An antibody approaching this site on the DUF507 family protein of an Anaerolineae bacterium faces mixed chemistry. The site comprises helical segments and a short loop, where nonpolar side chains that favor burial lie among arginines, lysine and glutamate that need water or polar partners.

Target sequence: MSCSWRDTVKLSEAKVDALTAEIVRMLQQRDDLQIRLPPTRLRVLVRQTMIDELTVEDRLDEEIRRMLLPYEHEMRRGGVSYNAMFNRIKAKLVRERGLIL

Starting antibody Fv: VH: EVQLVESGGGLVQPGGSLRLSCAASGFTISNQFIHWVRQAPGKGLEWVAGINVKDGKTYYADSVKGRFTISADTSKNTAYLQMNSLRAEDTAVYYCARGFGILFAEIIYWGQGTLVTVSS VL: DIQMTQSPSSLSASVGDRVTITCRASQFVDKYFLAWYQQKPGKAPKLLIYGASDLRSGVPSRFSGSGSGTDFTLTISSLQPEDFATYYCQQDYDTPPTFGQGTKVEIK

All structures and outcomes described here were computed, and none was measured. Heavy- and light-chain residues of the binder carry the prefixes H: and L:, and target residues carry none. Numbering is sequential along each chain and follows no antibody scheme. Each mutant was made from, and compared with, the running best. This was initially the starting design, which could not be placed reliably on the target, so its residues had no assignable contacts.

The first mutant changed H:Phe100 to Leu and H:Phe104 to Leu, both in CDR-H3. This left the predicted hold on the target about as it was. Replacing the rings with smaller aliphatic groups did not settle the binding geometry.

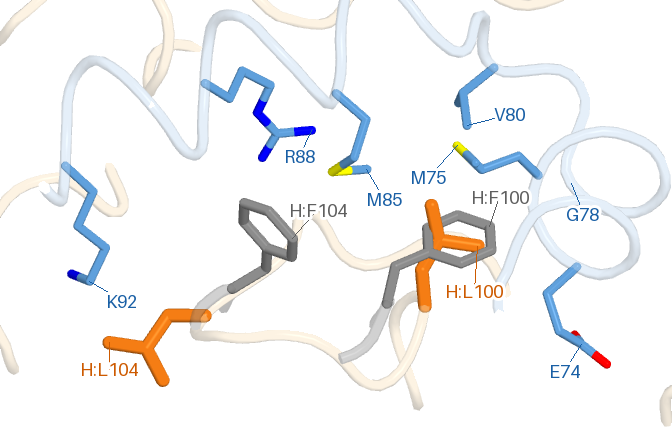
H:Phe100 to Leu and H:Phe104 to Leu near target Met75, Met85 and Arg88, with old side chains in gray, new ones in orange and target residues in blue. Dashes in these pictures mark polar contacts in a single prediction; the text counts only contacts that most of the models share.

The second combined H:Arg98 to Gly and H:Phe104 to Leu with L:Tyr50 to Glu in the framework. According to the prediction, the binder became no better or worse at holding the target. Despite the added negative charge, its placement remained uncertain.

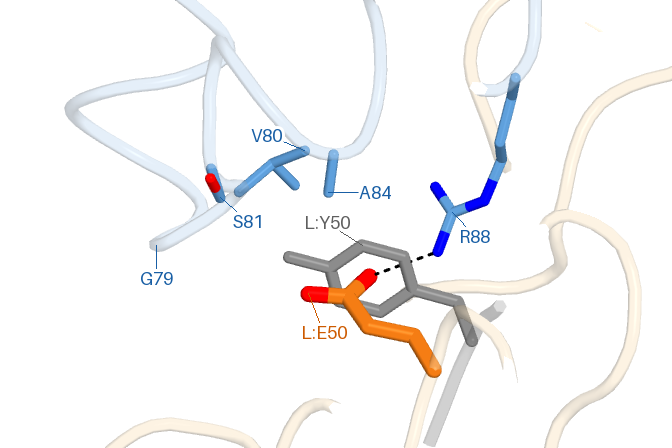
L:Tyr50 to Glu with target Val80, Ser81, Ala84 and Arg88.

H:Gly101 to Tyr was then paired with L:Phe33 to Leu in CDR-L1 and L:Tyr93 to Ser in CDR-L3. The predicted effect was neither stronger nor weaker binding. Adding a ring to the heavy chain while removing rings from the light chain yielded no dependable complex.

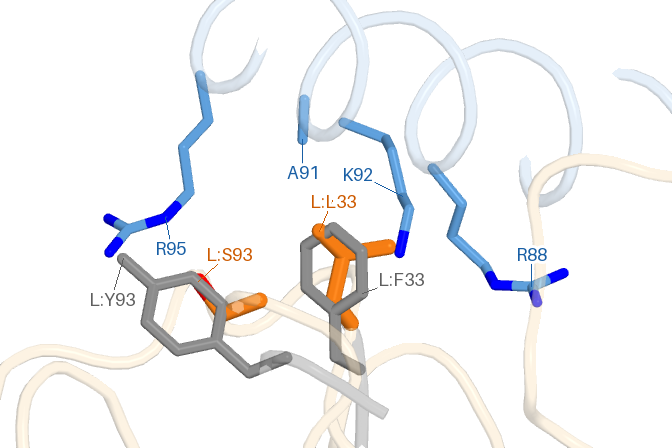
L:Phe33 to Leu and L:Tyr93 to Ser with target Arg88, Ala91, Lys92 and Arg95.

Another mutant carried H:Tyr109 to Lys, L:Tyr50 to Lys and L:Tyr93 to Ser. Its computed comparison with the running best came out worse. The lysines may have been unwelcome near a basic site, but there were no reliable contacts to confirm this.

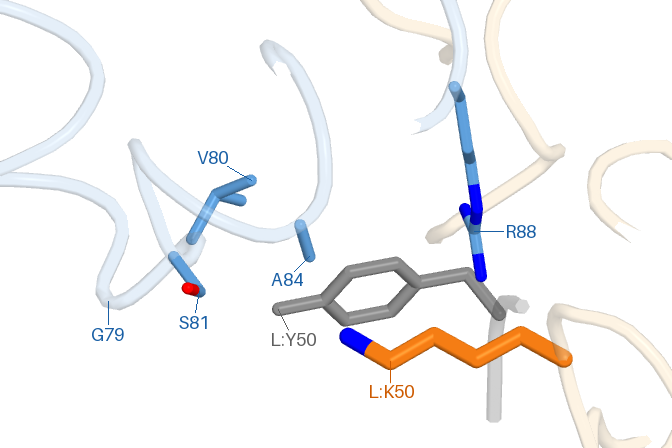
L:Tyr50 to Lys with target Val80, Ser81, Ala84 and Arg88.

H:Gly101 to Thr and H:Leu103 to Ile introduced β-branched residues into CDR-H3. Benchmarked against the running best, this mutant ranked about equally for predicted binding, and its orientation was still unresolved.

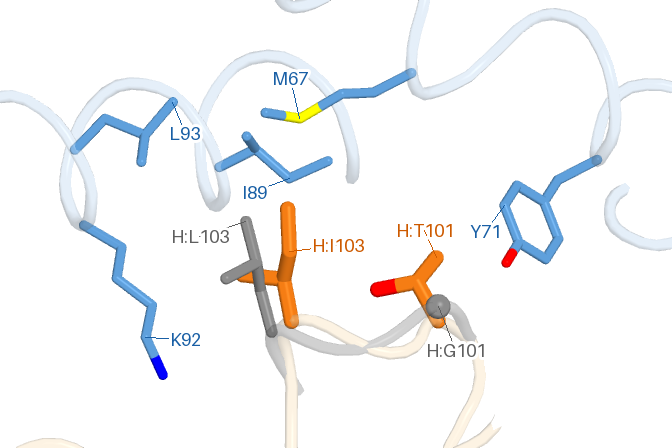
H:Leu103 to Ile and H:Gly101 to Thr with target Met67, Tyr71, Ile89 and Lys92.

L:Tyr50 to Phe and L:Tyr93 to Ile removed hydroxyl groups from the light chain. The modelled hold on the target stayed much the same. No trustworthy interface emerged, and the starting design remained the running best.

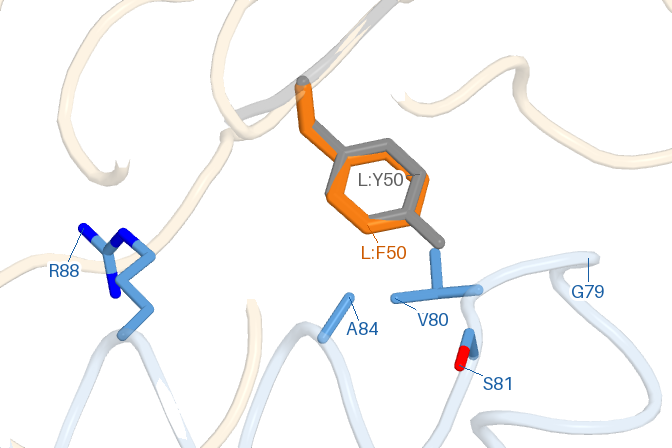
L:Tyr50 to Phe with target Val80, Ser81, Ala84 and Arg88.

H:Phe100 to Leu was next combined with H:Ala105 to Glu. According to the prediction, the binder became far better at holding the target. A defined complex appeared, with H:Leu100 lying against Tyr71, Glu74, Met75, Val80 and Met85, and H:Glu105 forming salt bridges to Arg88 and Lys92. The pair plausibly matched both the nonpolar and the basic faces of the site. The leucine had not sufficed alongside H:Phe104 to Leu, but neither mutation was tested alone. Both were carried forward.

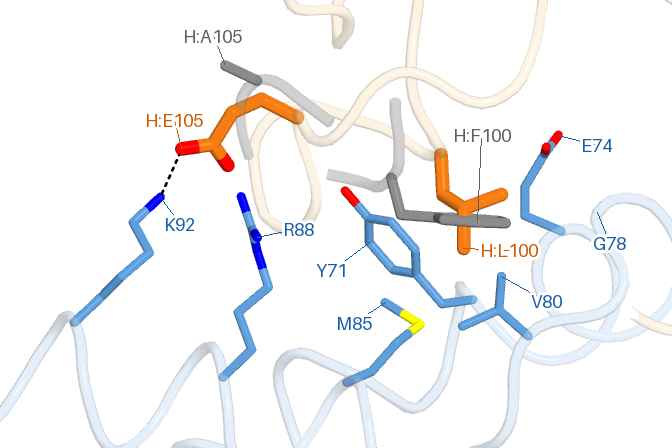
H:Phe100 to Leu and H:Ala105 to Glu with target Tyr71, Glu74, Met85, Arg88 and Lys92.

On this background came H:Phe104 to Ile, H:Glu106 to Ile and L:Tyr32 to Asn. The phenylalanine had rested on Met85 and Arg88, the glutamate had paired with Arg88, and the tyrosine had contacted Asn87 and Arg88. The predicted effect was stronger binding. H:Ile104 reached Tyr71, Met75 and Met85, H:Ile106 covered Met85 and Arg88, and L:Asn32 kept the tyrosine's partners while adding a backbone hydrogen bond with Arg88. Elsewhere, H:Leu103 gained Leu68 and L:Ser57 a hydrogen bond to the Gly79 backbone, while H:Leu100 left Met85 and H:Val2 and H:Gly26 left Arg77. Better nonpolar packing may have outweighed the lost salt bridge. This mutant became the running best.

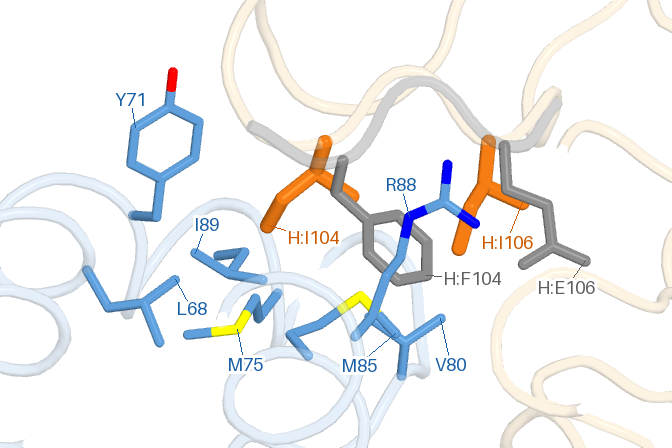
H:Phe104 to Ile and H:Glu106 to Ile with target Tyr71, Met75, Met85 and Arg88.

The next mutant carried H:Leu103 to Phe, H:Ile108 to His and L:Asn32 to Tyr. The leucine had nestled among Met67, Leu68, Tyr71 and Ile89, with a backbone hydrogen bond to Tyr71. The isoleucine had grazed Gly78 and Val80, and the asparagine had engaged Asn87 and Arg88. Computed binding compared unfavorably with the running best. H:His108 contacted Val80, but L:Tyr32 lacked the hydrogen bond to Arg88. H:Phe103 traded Leu68 and Tyr71 for Lys92, and H:Ile104 lost Tyr71 and Met75, suggesting that the larger ring unseated the loop tip.

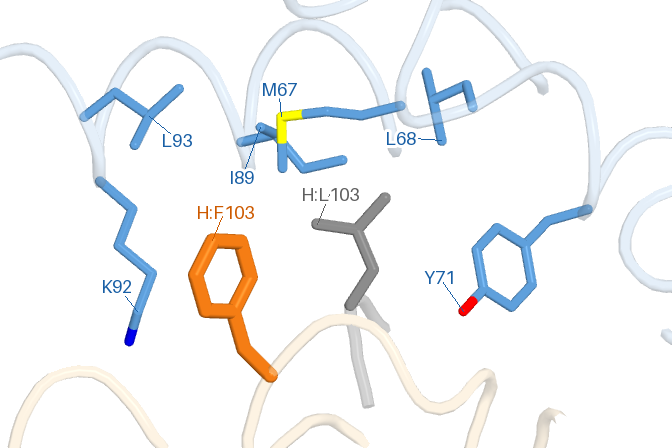
H:Leu103 to Phe with target Met67, Leu68, Tyr71, Ile89 and Lys92.

L:Phe33 to Met, L:Asp54 to Lys and L:Asp92 to Tyr followed. The phenylalanine had lain across Arg88, Ala91 and Lys92, L:Asp54 had brushed Ala84, and L:Asp92 had formed a salt bridge with Arg88. Against the running best, the mutant ranked far lower for predicted binding and could no longer be positioned reliably. Losing acidic groups and adding a lysine probably suited the basic surface poorly.

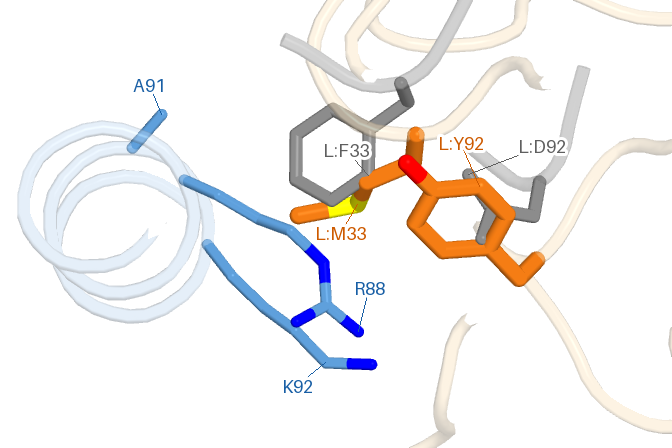
L:Phe33 to Met and L:Asp92 to Tyr with target Arg88, Ala91 and Lys92.

H:Arg98 to Pro and H:Leu103 to Ser replaced an arginine that paired with Glu74, though close to the like-charged Arg77, and the leucine beside Met67, Leu68, Tyr71 and Ile89. The predicted hold became looser. The proline made no stable contact, the serine only skimmed Met67 and Lys92, and H:Ile104 again lost Tyr71 and Met75. A new hydrogen bond from H:Gln32 to Glu74 apparently could not offset the lost salt bridge and packing.

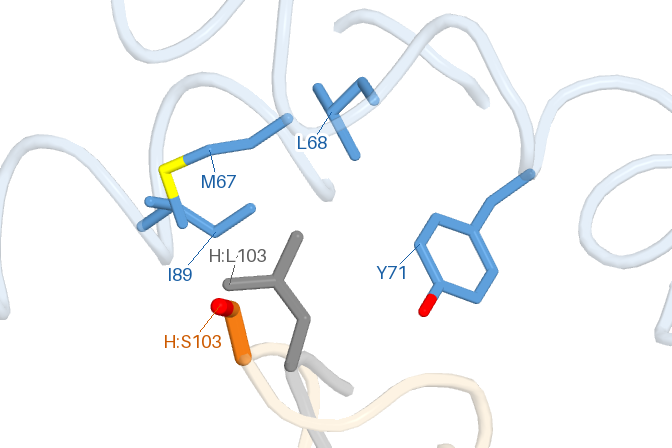
H:Leu103 to Ser with target Met67, Leu68, Tyr71 and Ile89.

H:Arg98 to Gly, L:Ser57 to Asp and L:Asp92 to Asn altered the respective partners of Glu74, Gly79 and Arg88. According to the prediction, the binder became worse at holding the target. The glycine had no steady partner, and L:Asp57 kept the main-chain hydrogen bond to Gly79 but lacked the one from the serine side chain. L:Asn92 made only marginal contact with Arg88, and H:Glu105 also lost its bridge to that residue. The thinner polar network was a plausible cause.

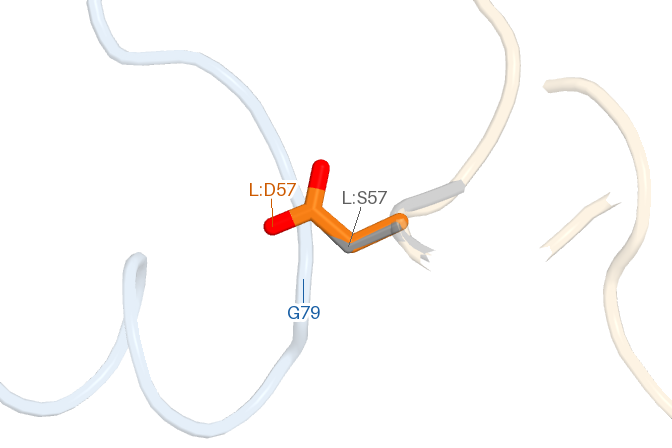
L:Ser57 to Asp with target Gly79.

H:Gly101 to Trp, L:Ser57 to Leu and L:Asp92 to Tyr enlarged residues that had, respectively, grazed Tyr71, hydrogen-bonded to Gly79 and paired with Arg88. The predicted effect was much weaker binding. No credible arrangement remained, so crowding could not be distinguished from the loss of polar bonds.

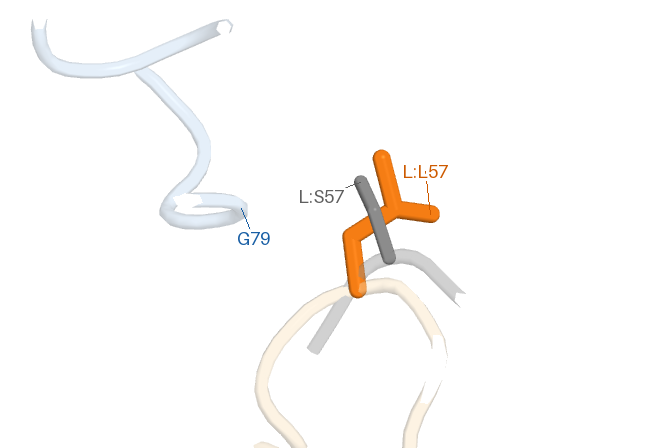
L:Ser57 to Leu with target Gly79.

L:Arg56 to Glu and L:Asp92 to Phe removed an arginine that had hydrogen-bonded to the Gly78 backbone and leaned on Gly79, along with the acidic partner of Arg88. The computed comparison came out far worse, and the complex became ill-defined. Glutamate cannot ordinarily donate a hydrogen bond to a backbone carbonyl, and phenylalanine cannot balance a charge, so either could have contributed.

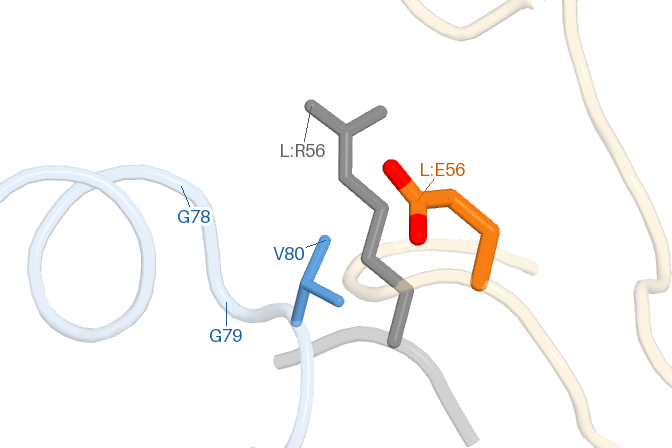
L:Arg56 to Glu with target Gly78, Gly79 and Val80.

H:Tyr109 to His was combined with L:Tyr50 to Arg. The heavy-chain tyrosine had only brushed Arg77 and Gly78, whereas the light-chain one had covered Val80, Ala84 and Met85 and hydrogen-bonded to the Ser81 backbone. This mutant ranked far below the running best for predicted binding and had no dependable placement. A cation probably fitted that largely nonpolar patch poorly, consistent with the earlier lysine there, although H:Tyr109 changed on both occasions.

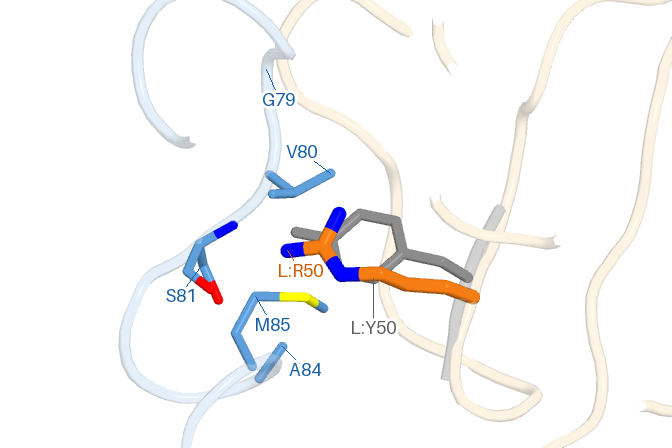
L:Tyr50 to Arg, overlaid on the pose of the running best, with target Val80, Ser81, Ala84 and Met85.

H:Glu105 to Val and H:Tyr109 to Val replaced the partner of Arg88 and Lys92 and the tyrosine bordering Arg77 and Gly78. The modelled hold became far looser, and the binding geometry was no longer clear. Valine may have been a poor neighbor for the charged groups, or the tyrosine may have supported CDR-H3 in a way its slight target contacts did not reveal.

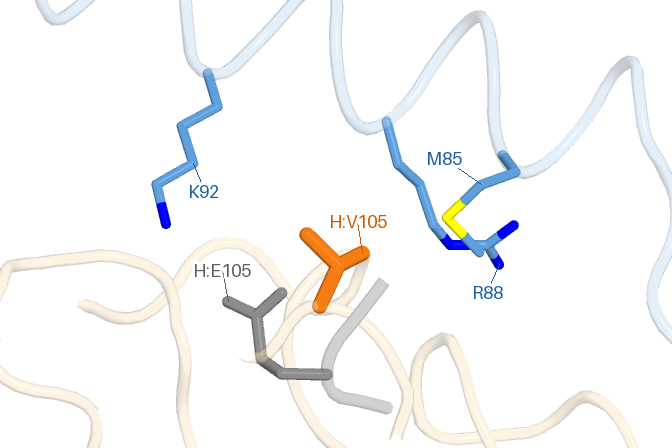
H:Glu105 to Val with target Met85, Arg88 and Lys92.

L:Phe33 to Asp and L:Tyr93 to Gln removed the ring spanning Arg88, Ala91 and Lys92 and the tyrosine that met Arg95 through packing and a backbone hydrogen bond. According to the prediction, the binder held the target less well. L:Asp33 gained a salt bridge to Lys92, but L:Gln93 found no lasting partner. The binder shifted, and H:Leu103 lost Met67 and Leu68. Rings lying along the aliphatic stems of basic residues seemed to offer more than the new ion pair.

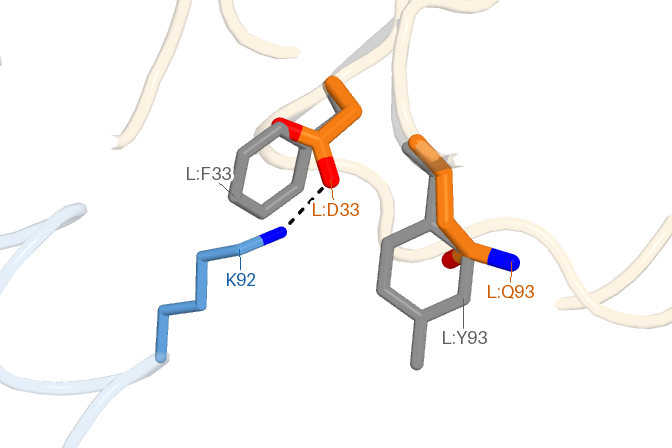
L:Phe33 to Asp and L:Tyr93 to Gln with target Lys92, the previous binder being overlaid on the new pose.

H:Glu105 to Arg and L:Asp94 to Asn replaced residues that had formed salt bridges, the former with Arg88 and Lys92 and the latter with Arg95. The predicted effect was neither stronger nor weaker binding. H:Arg105 only skimmed Arg88, while L:Asn94 hydrogen-bonded to Arg95. H:Ile108 gained Gly78 and H:Arg98 was no longer close to Arg77, but H:Leu103 lost Leu68 and H:Ile104 lost Tyr71. The contacts did not fully explain this tolerance, which suggested that these salt bridges were dispensable in the established interface. The running best was unchanged.

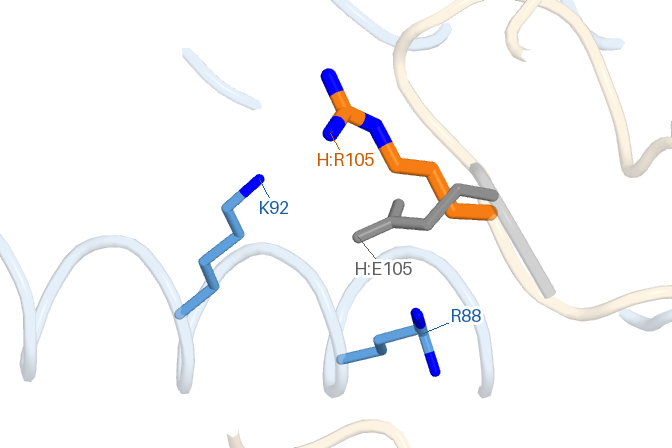
H:Glu105 to Arg with target Arg88 and Lys92.

The best design overall carried H:Phe100 to Leu, H:Phe104 to Ile, H:Ala105 to Glu, H:Glu106 to Ile and L:Tyr32 to Asn. Its predicted binding was far better than that of the starting design, and its interface was modelled with moderate confidence.

Final sequence: VH: EVQLVESGGGLVQPGGSLRLSCAASGFTISNQFIHWVRQAPGKGLEWVAGINVKDGKTYYADSVKGRFTISADTSKNTAYLQMNSLRAEDTAVYYCARGLGILIEIIIYWGQGTLVTVSS VL: DIQMTQSPSSLSASVGDRVTITCRASQFVDKNFLAWYQQKPGKAPKLLIYGASDLRSGVPSRFSGSGSGTDFTLTISSLQPEDFATYYCQQDYDTPPTFGQGTKVEIK

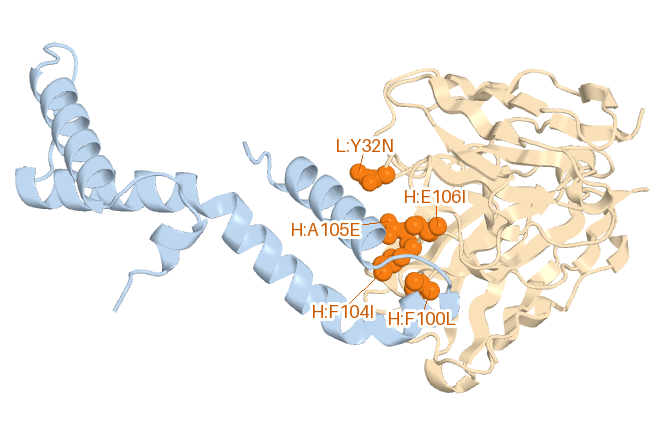
The whole final complex, with the target in pale blue, the binder in pale orange and side chains differing from the start as orange spheres.

Because mutations were always combined, the preferences of individual positions remained inferences. The predictions favored medium-sized aliphatic residues at H:100, H:103, H:104 and H:106, covering Met67, Leu68, Tyr71, Met75, Met85 and Ile89, with H:Arg98 pairing with Glu74 alongside. At the target's short loop, they favored the ring of L:Tyr50 and the hydrogen bonds of L:Arg56 and L:Ser57 to the target backbone. Along the basic helix, they favored L:Asn32, aromatic residues at L:33 and L:93, and L:Asp92 opposite Arg88, since every mutant lacking that aspartate fared worse. Acidic residues at H:105 and L:94 suited the site but appeared less essential. The predictions argued against aromatic residues at L:92, a cation at L:50, phenylalanine or serine at H:103, and replacement of H:Tyr109.